# Recognition of a bacterial cellulose synthase sequence by a minibinder

The target is a protein from Gammaproteobacteria annotated as cellulose synthase, possibly a single domain of it. Its site combines hydrophobic side chains, exposed backbone and an acidic strand and loop.

Target sequence: MTPDDLLDHYRTRSCAPQWRGFMRALCDELEHGLDEEDRARLMARLGERFAGDHPLPEVPTLDALQTAANAVWAPIEWGRAEFEEMEDRVLIRHFASPLAAAGGAGRPWLAAFLEGVYRAWFRAAGTASVLDVACTHADANHVDSFVLSRVS

Starting 64-residue minibinder: EEDYLQILFALLFNDDIVELEEEPEGEDYVPVRRPVRDRDGDYIYRYYYNRRTGRYYRVRRRRR

Predicted starting complex, target first:
């Protein structure tokens, strides 16, 4: 392991020490004070606000949209996104977010933050109201997965 | 041939895509999307736009 590898390891600890206790206390209180639906709704609204503060440029392709999203994520160490186009949907995978490190493991409702971010970014990129983003798998340790598809 | 984002979005909500049994031939058919898999990965789809008819077309092949 090189010195740069060791430094990168410490940088990927996912939540600055000065914030970790506060973020954990905030998420503990939300779990005790709100039900699951309201927690997810709050997180999604936070995600939509984040996307509004970090708009993506207009780009011609899905690959370019992925690059633009990662230009937001990489500098703030929020992991990375991969978009995969399928016949009837776009798969959205987000790797290595700091959500579990900041808010505590075992809280899948935290992934709704990313759901709100991607929903807002895709809407700004031109999706019609009949398309929506939904979380399909919340695993804050490895991968949070979402799908852009028609609302049923 | 570019994978334009707006064509992708249009195809995701378009109910009027014509299913073809074979790859289309003729200069009116323009490829409009990279080949994509279905949800289960069993098929690969290719899409075309025909400027004369104004419609989107697709053909599928089973993956092996």
């Amino acid at each position: 392991m090189t010195p740069d590898d060791l430094l990168d390891h410490y940088r990927t600890r996912s939540c600055a020490p000065q914030w970790r206790g506060f973020m954990r206390a905030l998420c503990d209180e939300l779990e005790h004070g709100l039900d699951e639906e309201d927690r997810a709704r709050l997180m999604a609204r936070l995600g939509e606000r984040f996307a509004g503060d970090h708009p993506l440029p207009e780009v011609p392709t899905l690959d370019a949209l992925q690059t633009a999203a990662n230009a937001v994520w990489a500098p703030i160490e929020w992991g990375r996104a991969e978009f995969e186009e399928m016949e009837d949907r776009v798969l959205i995978r987000h790797f290595a977010s700091p959500l579990a490190a900041a808010g505590g493991a075992g809280r899948p409702w935290l992934a709704a933050f990313l759901e709100g971010v991607y929903r807002a970014w895709f809407r700004a990129a031109g999706t019609a109201s009949v398309l929506d983003v939904a979380c399909t798998h919340a695993d804050a340790n490895h991968v949070d997965s979402f799908v852009l598809s028609r609302v049923s | 041939e570019e994978d334009y984002l707006q064509i992708l979005f249009a195809l995701l909500f378009n109910d009027d895509i014509v299913e073809l049994e074979e790859e289309p031939e003729g200069e009116d058919y323009v490829p409009v999307r990279r080949p994509v898999r279905d949800r289960d990965g069993d098929y690969i789809y290719r899409y075309y736009y025909n400027r004369r008819t104004g419609r989107y077309y697709r053909v599928r092949r089973r993956r092996r």

The binder's first helix lays Leu5, Leu8, Phe9 and Leu12 across a surface that includes target Leu62, Phe122 and Leu131. An arginine-rich binder loop meets target Glu85, Met86 and Glu87. Every structure and binding outcome here is computed, not measured.

Each mutant carries substitutions in the working design, the best binder so far, and is compared with it.

## 1. p.Arg37Val+p.Arg39Lys

In the binder loop, Arg37 shares a backbone hydrogen bond with target Glu87, and Arg39 lies near the like-charged target Arg89. The mutant's predicted grip is looser than before, so it is set aside.

Val37 keeps the bond, Lys39 only grazes the target, and binder Asp38 approaches target Glu87. Repulsion between these acids may contribute.

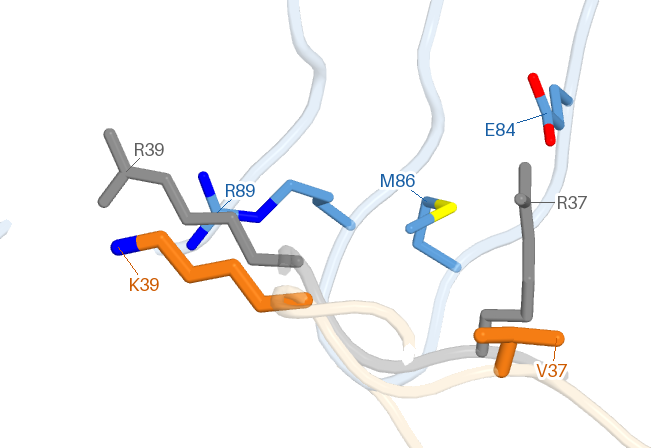
Positions of p.Arg37Val+p.Arg39Lys with target Glu84, Met86 and Arg89; close-ups show old side chains in gray, new ones in orange and target residues in blue. Each close-up shows one of several predicted models, with close polar atoms joined by dashes; the text goes by what most predictions agree on, which may be fewer bonds.

## 2. p.Gln6Gly+p.Leu12Tyr

On the helix, Gln6 hydrogen-bonds to the backbone of target Ala125, while Leu12 rests against target Asp88, Arg89 and Leu131. One would expect this mutant to bind more weakly, and it is dropped.

Gly6 makes no lasting contact, Tyr12 retains only Leu131, and binder Leu5 and Leu8 lose target Leu62. A bulky ring or a flexible glycine could unseat the helix.

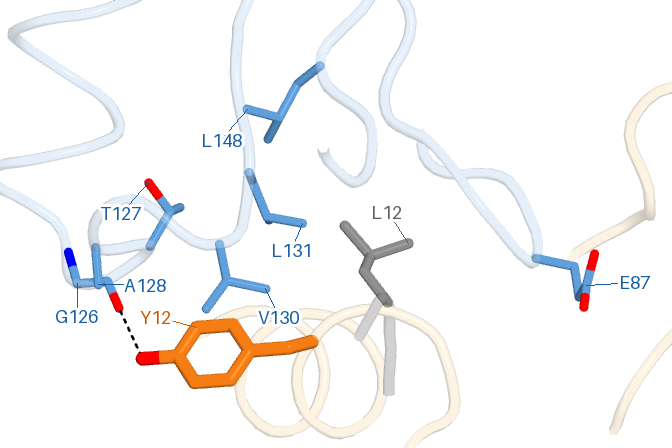
The p.Leu12Tyr site, with target residues including Ala128, Val130, Leu131 and Leu148.

## 3. p.Phe13Glu

At the helix end, Phe13 touches target Ala128, Val130 and Leu131, and its backbone bonds to target Arg150. The substitution yields a stronger predicted binder, which becomes the working design.

Glu13 preserves these contacts and adds a hydrogen bond to the Ala128 backbone, suggesting that this target loop suits a side chain with a polar tip. Binder Arg34 also gains a salt bridge to target Glu85.

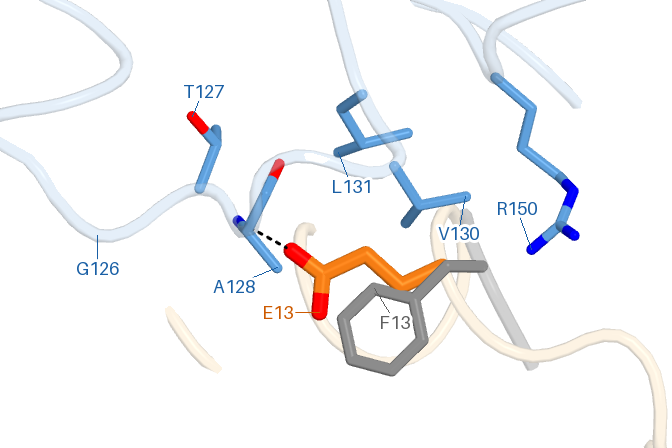
The p.Phe13Glu site beside target Ala128, Val130, Leu131 and Arg150.

## 4. p.Asn14Trp+p.Tyr47Arg

Asn14, just past the helix, brushes target Arg150; Tyr47, on the second strand, brushes target Glu87. With both substitutions in place, modelled engagement is far worse, and neither is kept.

Trp14 remains peripheral. Arg47 forms a salt bridge with target Glu85, but binder Arg33 loses its hydrogen bonds to the target backbone. The arginines may compete, though Trp14 could share the blame.

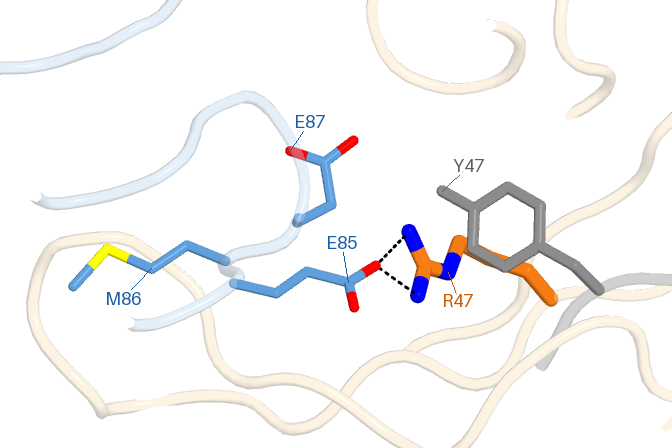
The p.Tyr47Arg site with target Glu85, Met86 and Glu87.

## 5. p.Arg37Lys+p.Tyr47Phe

Both binder positions adjoin target Glu87, Arg37 through its backbone bond and Tyr47 through a glancing contact. Predicted affinity increases, and both substitutions enter the working design.

Lys37 and Phe47 meet the target much as their predecessors do, so the contacts leave the gain unexplained.

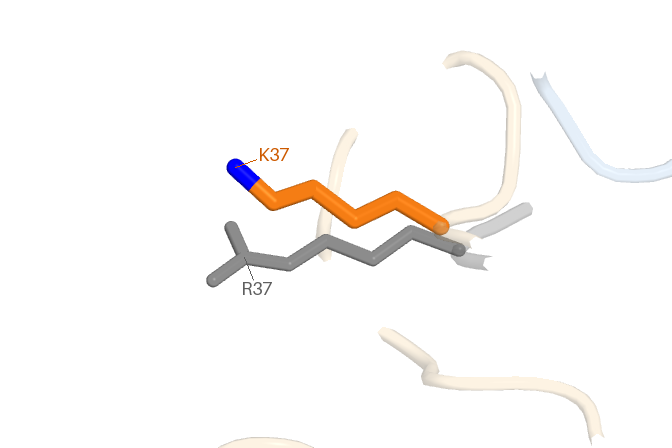
The p.Arg37Lys site, with no target residue near enough to draw.

## 6. p.Asp15Tyr

Asp15, in the loop after the helix, lies against target Arg150 in a salt bridge. The mutant's computed grip is looser, so aspartate stays.

Tyr15 contacts target Val130 and Arg150 but cannot pair charges. The added surface apparently fails to replace that attraction.

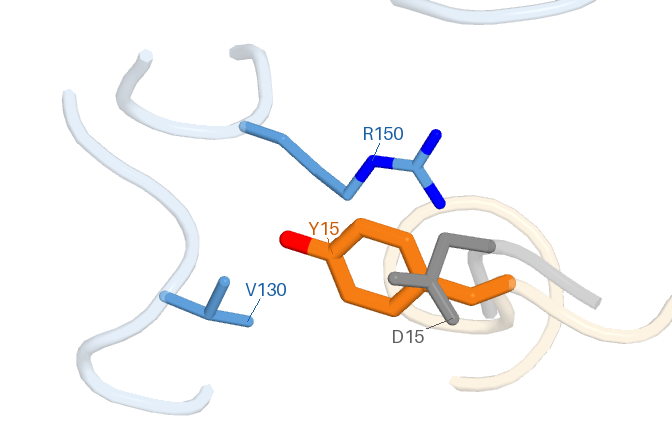
The p.Asp15Tyr site beside target Val130 and Arg150.

## 7. p.Arg33Met+p.Arg34Lys

Both loop arginines form salt bridges with target Glu85, and Arg33 also bonds to the backbone of target Met86 and Glu87. One would expect this mutant to bind about as tightly as the working design, which is retained.

Met33 scarcely reaches Met86, while Lys34 keeps the bridge and settles against Glu85. Either Arg33's contacts are dispensable or lysine compensates.

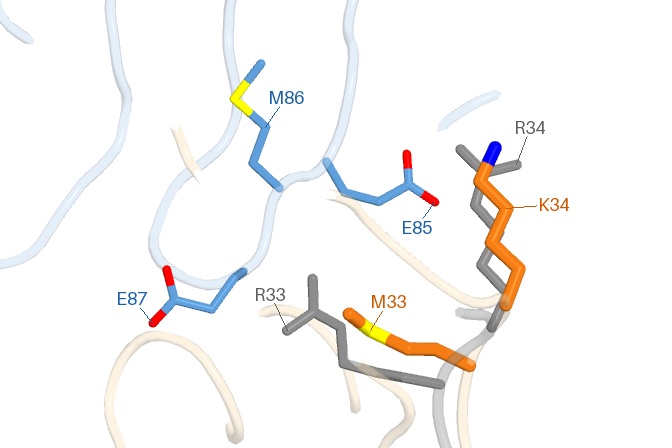
Positions of p.Arg33Met+p.Arg34Lys with target Glu85, Met86 and Glu87.

## 8. p.Arg33Leu+p.Val36Pro

Loop residue Val36 lies along target Glu85, Met86 and Glu87, the stretch that binder Arg33 also holds. The substitutions leave a much weaker predicted binder and are discarded.

Leu33 disengages, Pro36 merely skims Glu85, and binder Lys37 loses its backbone bond to Glu87. Since the preceding mutant tolerates losing Arg33, distortion by proline is the likelier cause, although it is not tested alone.

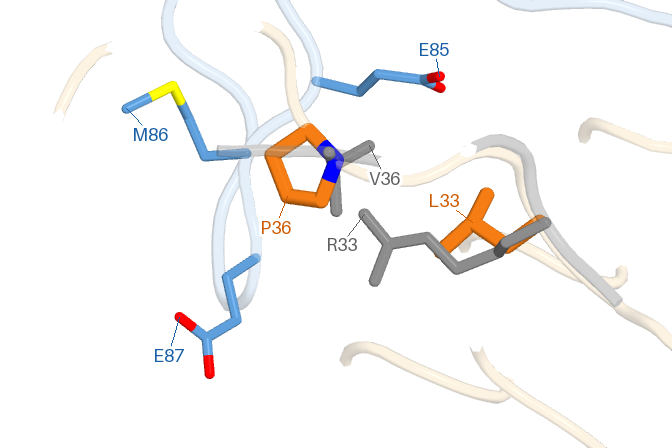
Positions of p.Arg33Leu+p.Val36Pro with target Glu85, Met86 and Glu87.

## 9. p.Glu13Asp+p.Arg39Phe

Binder Glu13 bonds to target Ala128 and touches Val130 and Leu131 beside it; binder Arg39 neighbors target Arg89. With these substitutions, the target is predicted to be engaged less well, and the working design stands.

Asp13 keeps Val130 but loses Ala128 and Leu131, while Phe39 meets target Met86, Arg89 and Leu91. Aspartate's shorter reach plausibly outweighs the new aromatic packing.

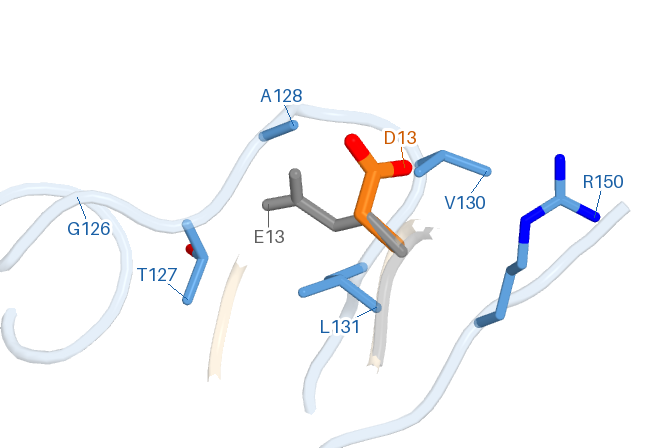
The p.Glu13Asp site beside target Ala128, Val130, Leu131 and Arg150.

## 10. p.Val36Arg

Val36 presents a compact, branched side chain to target Glu85, Met86 and Glu87. Computed affinity decreases sharply, so valine remains.

Arg36 touches the same residues and pairs with Glu85, but binder Arg34 loses its bridge there and binder Tyr4 its packing. The long cation seems to displace existing partners.

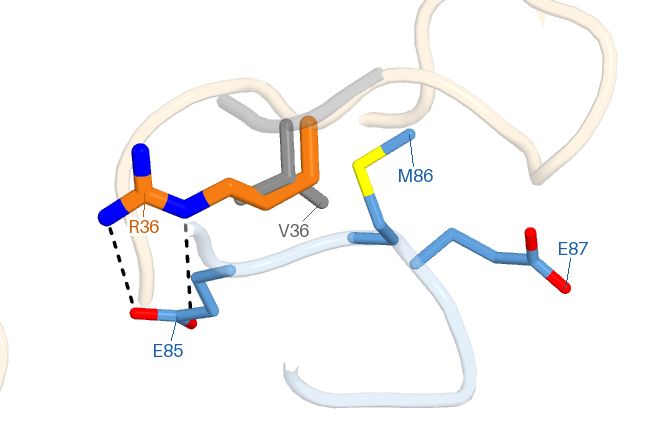
The p.Val36Arg site with target Glu85, Met86 and Glu87.

## 11. p.Asp3Ser+p.Leu11Ile

Asp3, just before the helix, lightly touches target Val59 and Pro60; helical Leu11 has no consistent target contact. The mutant's predicted grip is tighter, and it becomes the working design.

Ser3 rests against Pro60, Ile11 stays off the interface, and binder Arg34 gains a bridge to target Asp63. A small neutral residue may fit better beside proline, but an indirect contribution from Ile11 is possible.

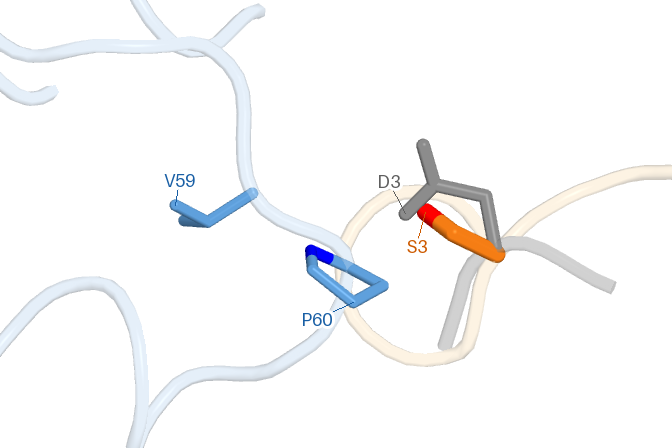
The p.Asp3Ser site beside target Val59 and Pro60.

## 12. p.Tyr4Phe+p.Asp15Glu

Helical Tyr4 touches and hydrogen-bonds to target Glu85, and shares a backbone bond with target Pro60. Binder Asp15 leans on target Arg150. One would expect weaker binding from this mutant, which is not adopted.

Phe4 keeps the backbone bond but exchanges Glu85 for target Thr61. Losing the hydroxyl may cost more than is gained from salt bridges between binder Glu15 and target Arg150, and binder Arg39 and target Asp88.

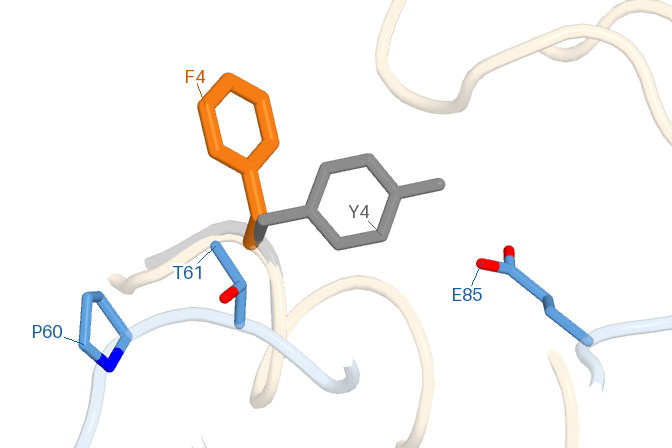
The p.Tyr4Phe site with target Pro60, Thr61 and Glu85.

## 13. p.Phe47Pro

In the working design, strand residue Phe47 now lies against target Glu87. Proline makes for a far weaker predicted binder and is rejected.

Pro47 has no stable target contact, and binder Tyr4 loses target Glu85. Lacking an amide hydrogen, proline probably disturbs the strand as well as removing the ring's packing.

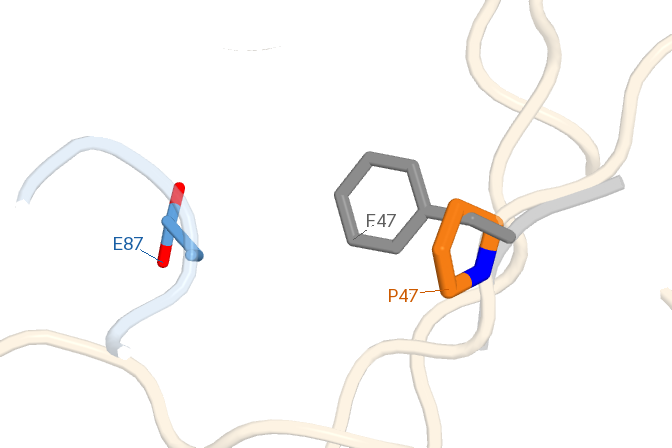
The p.Phe47Pro site beside target Glu87.

## 14. p.Tyr4Glu+p.Glu13Phe

From opposite ends of the helix, Tyr4 and Glu13 hydrogen-bond to target Glu85 and Ala128, respectively. With both replaced, modelled engagement is much poorer, and the working design is unchanged.

Both bonds disappear, though Glu4 touches target Thr61 and Phe13 touches target Ala128 and Val130. Each loss probably contributes, and Glu85 may also repel the new carboxylate.

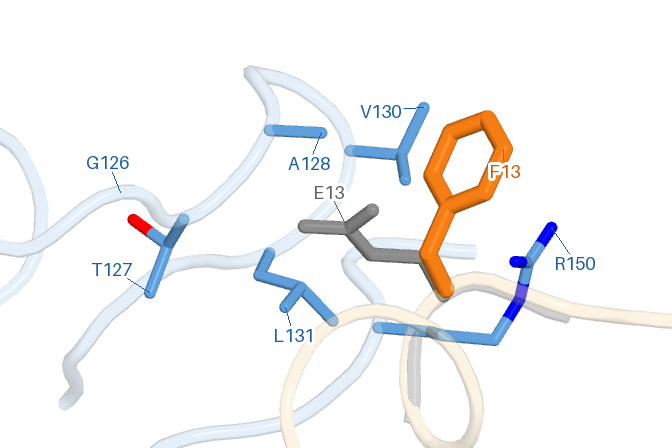
The p.Glu13Phe site beside target Ala128, Val130, Leu131 and Arg150.

## 15. p.Ser3Asn+p.Glu13Phe

Binder Ser3 sits against target Pro60, while Glu13 holds the target loop at Ala128. Predicted affinity falls steeply, so neither substitution is kept.

Asn3 makes only marginal contact, Phe13 lacks the Ala128 bond, and binder Tyr4 loses target Glu85. The result agrees with the preference for glutamate seen in mutant 3, although asparagine may add to the cost.

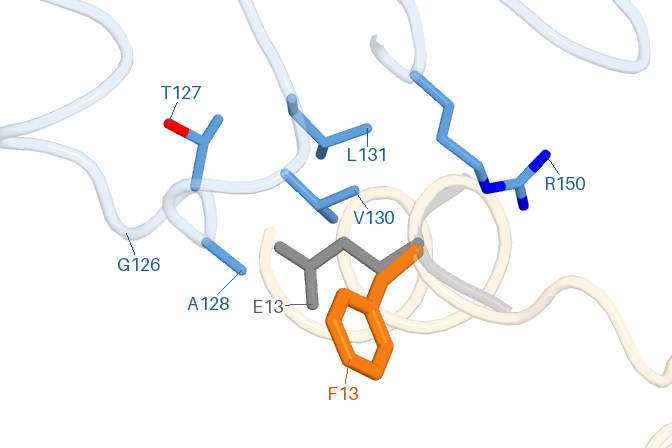
The p.Glu13Phe site in this mutant, with target Ala128, Val130, Leu131 and Arg150.

## 16. p.Ile11Ser+p.Leu12His

On the helix, Ile11 has no regular target partner, whereas Leu12 contacts target Asp88, Arg89 and Leu131. The mutant's computed grip is far looser, and it is discarded.

His12 keeps those neighbors and adds a hydrogen bond to the Arg89 backbone, so contacts alone do not explain the loss. Burying a polar ring may be costly, or serine may destabilize the helix.

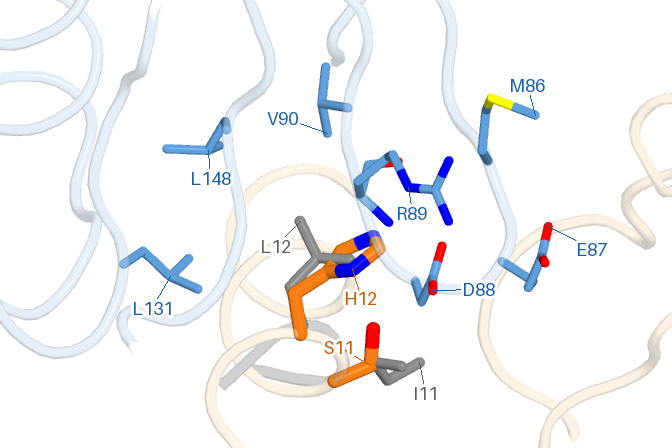
Positions of p.Ile11Ser+p.Leu12His, with target residues including Asp88, Arg89 and Leu131.

## What the target asks of a binder

The best design combines p.Asp3Ser+p.Leu11Ile+p.Phe13Glu+p.Arg37Lys+p.Tyr47Phe. It is predicted to bind far better than the starting design, through a confidently modelled interface.

Final sequence: EESYLQILFAILENDDIVELEEEPEGEDYVPVRRPVKDRDGDYIYRFYYNRRTGRYYRVRRRRR

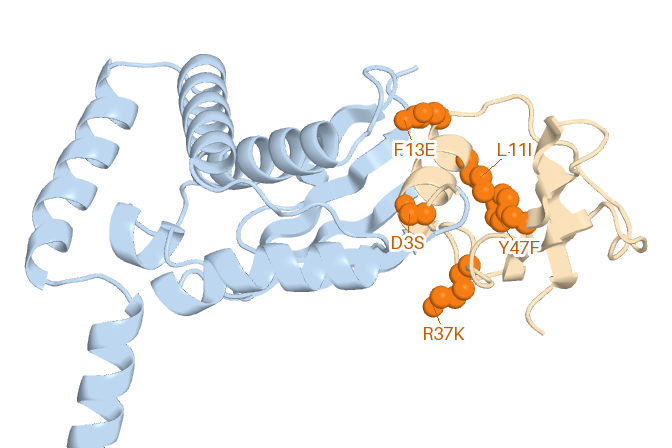
The final complex, with the target pale blue, the binder pale orange and side chains that differ from the start as orange spheres.

The predictions favor a helix with a hydrophobic face and hydrogen-bonding ends. Binder Leu5, Leu8 and Phe9, never varied, supply packing alongside Leu12. Tyr4 reaches target Glu85, and Glu13 reaches the backbone of target Ala128. Glutamate at 13 is the only gain isolated by a single substitution. Aspartate is preferred at binder position 15, while support for serine at 3 comes from paired changes.

At the target's acidic stretch, the models favor compact Val36, a cation at binder position 34, an intact backbone bond from position 37, and aromatic Tyr45 (also never varied) and Phe47 against target Glu87. They disfavor mutants with proline at 36 or 47, polar rings at 12, or extra arginines crowding target Glu85. A new salt bridge offers no predicted benefit here when established contacts are lost along with it.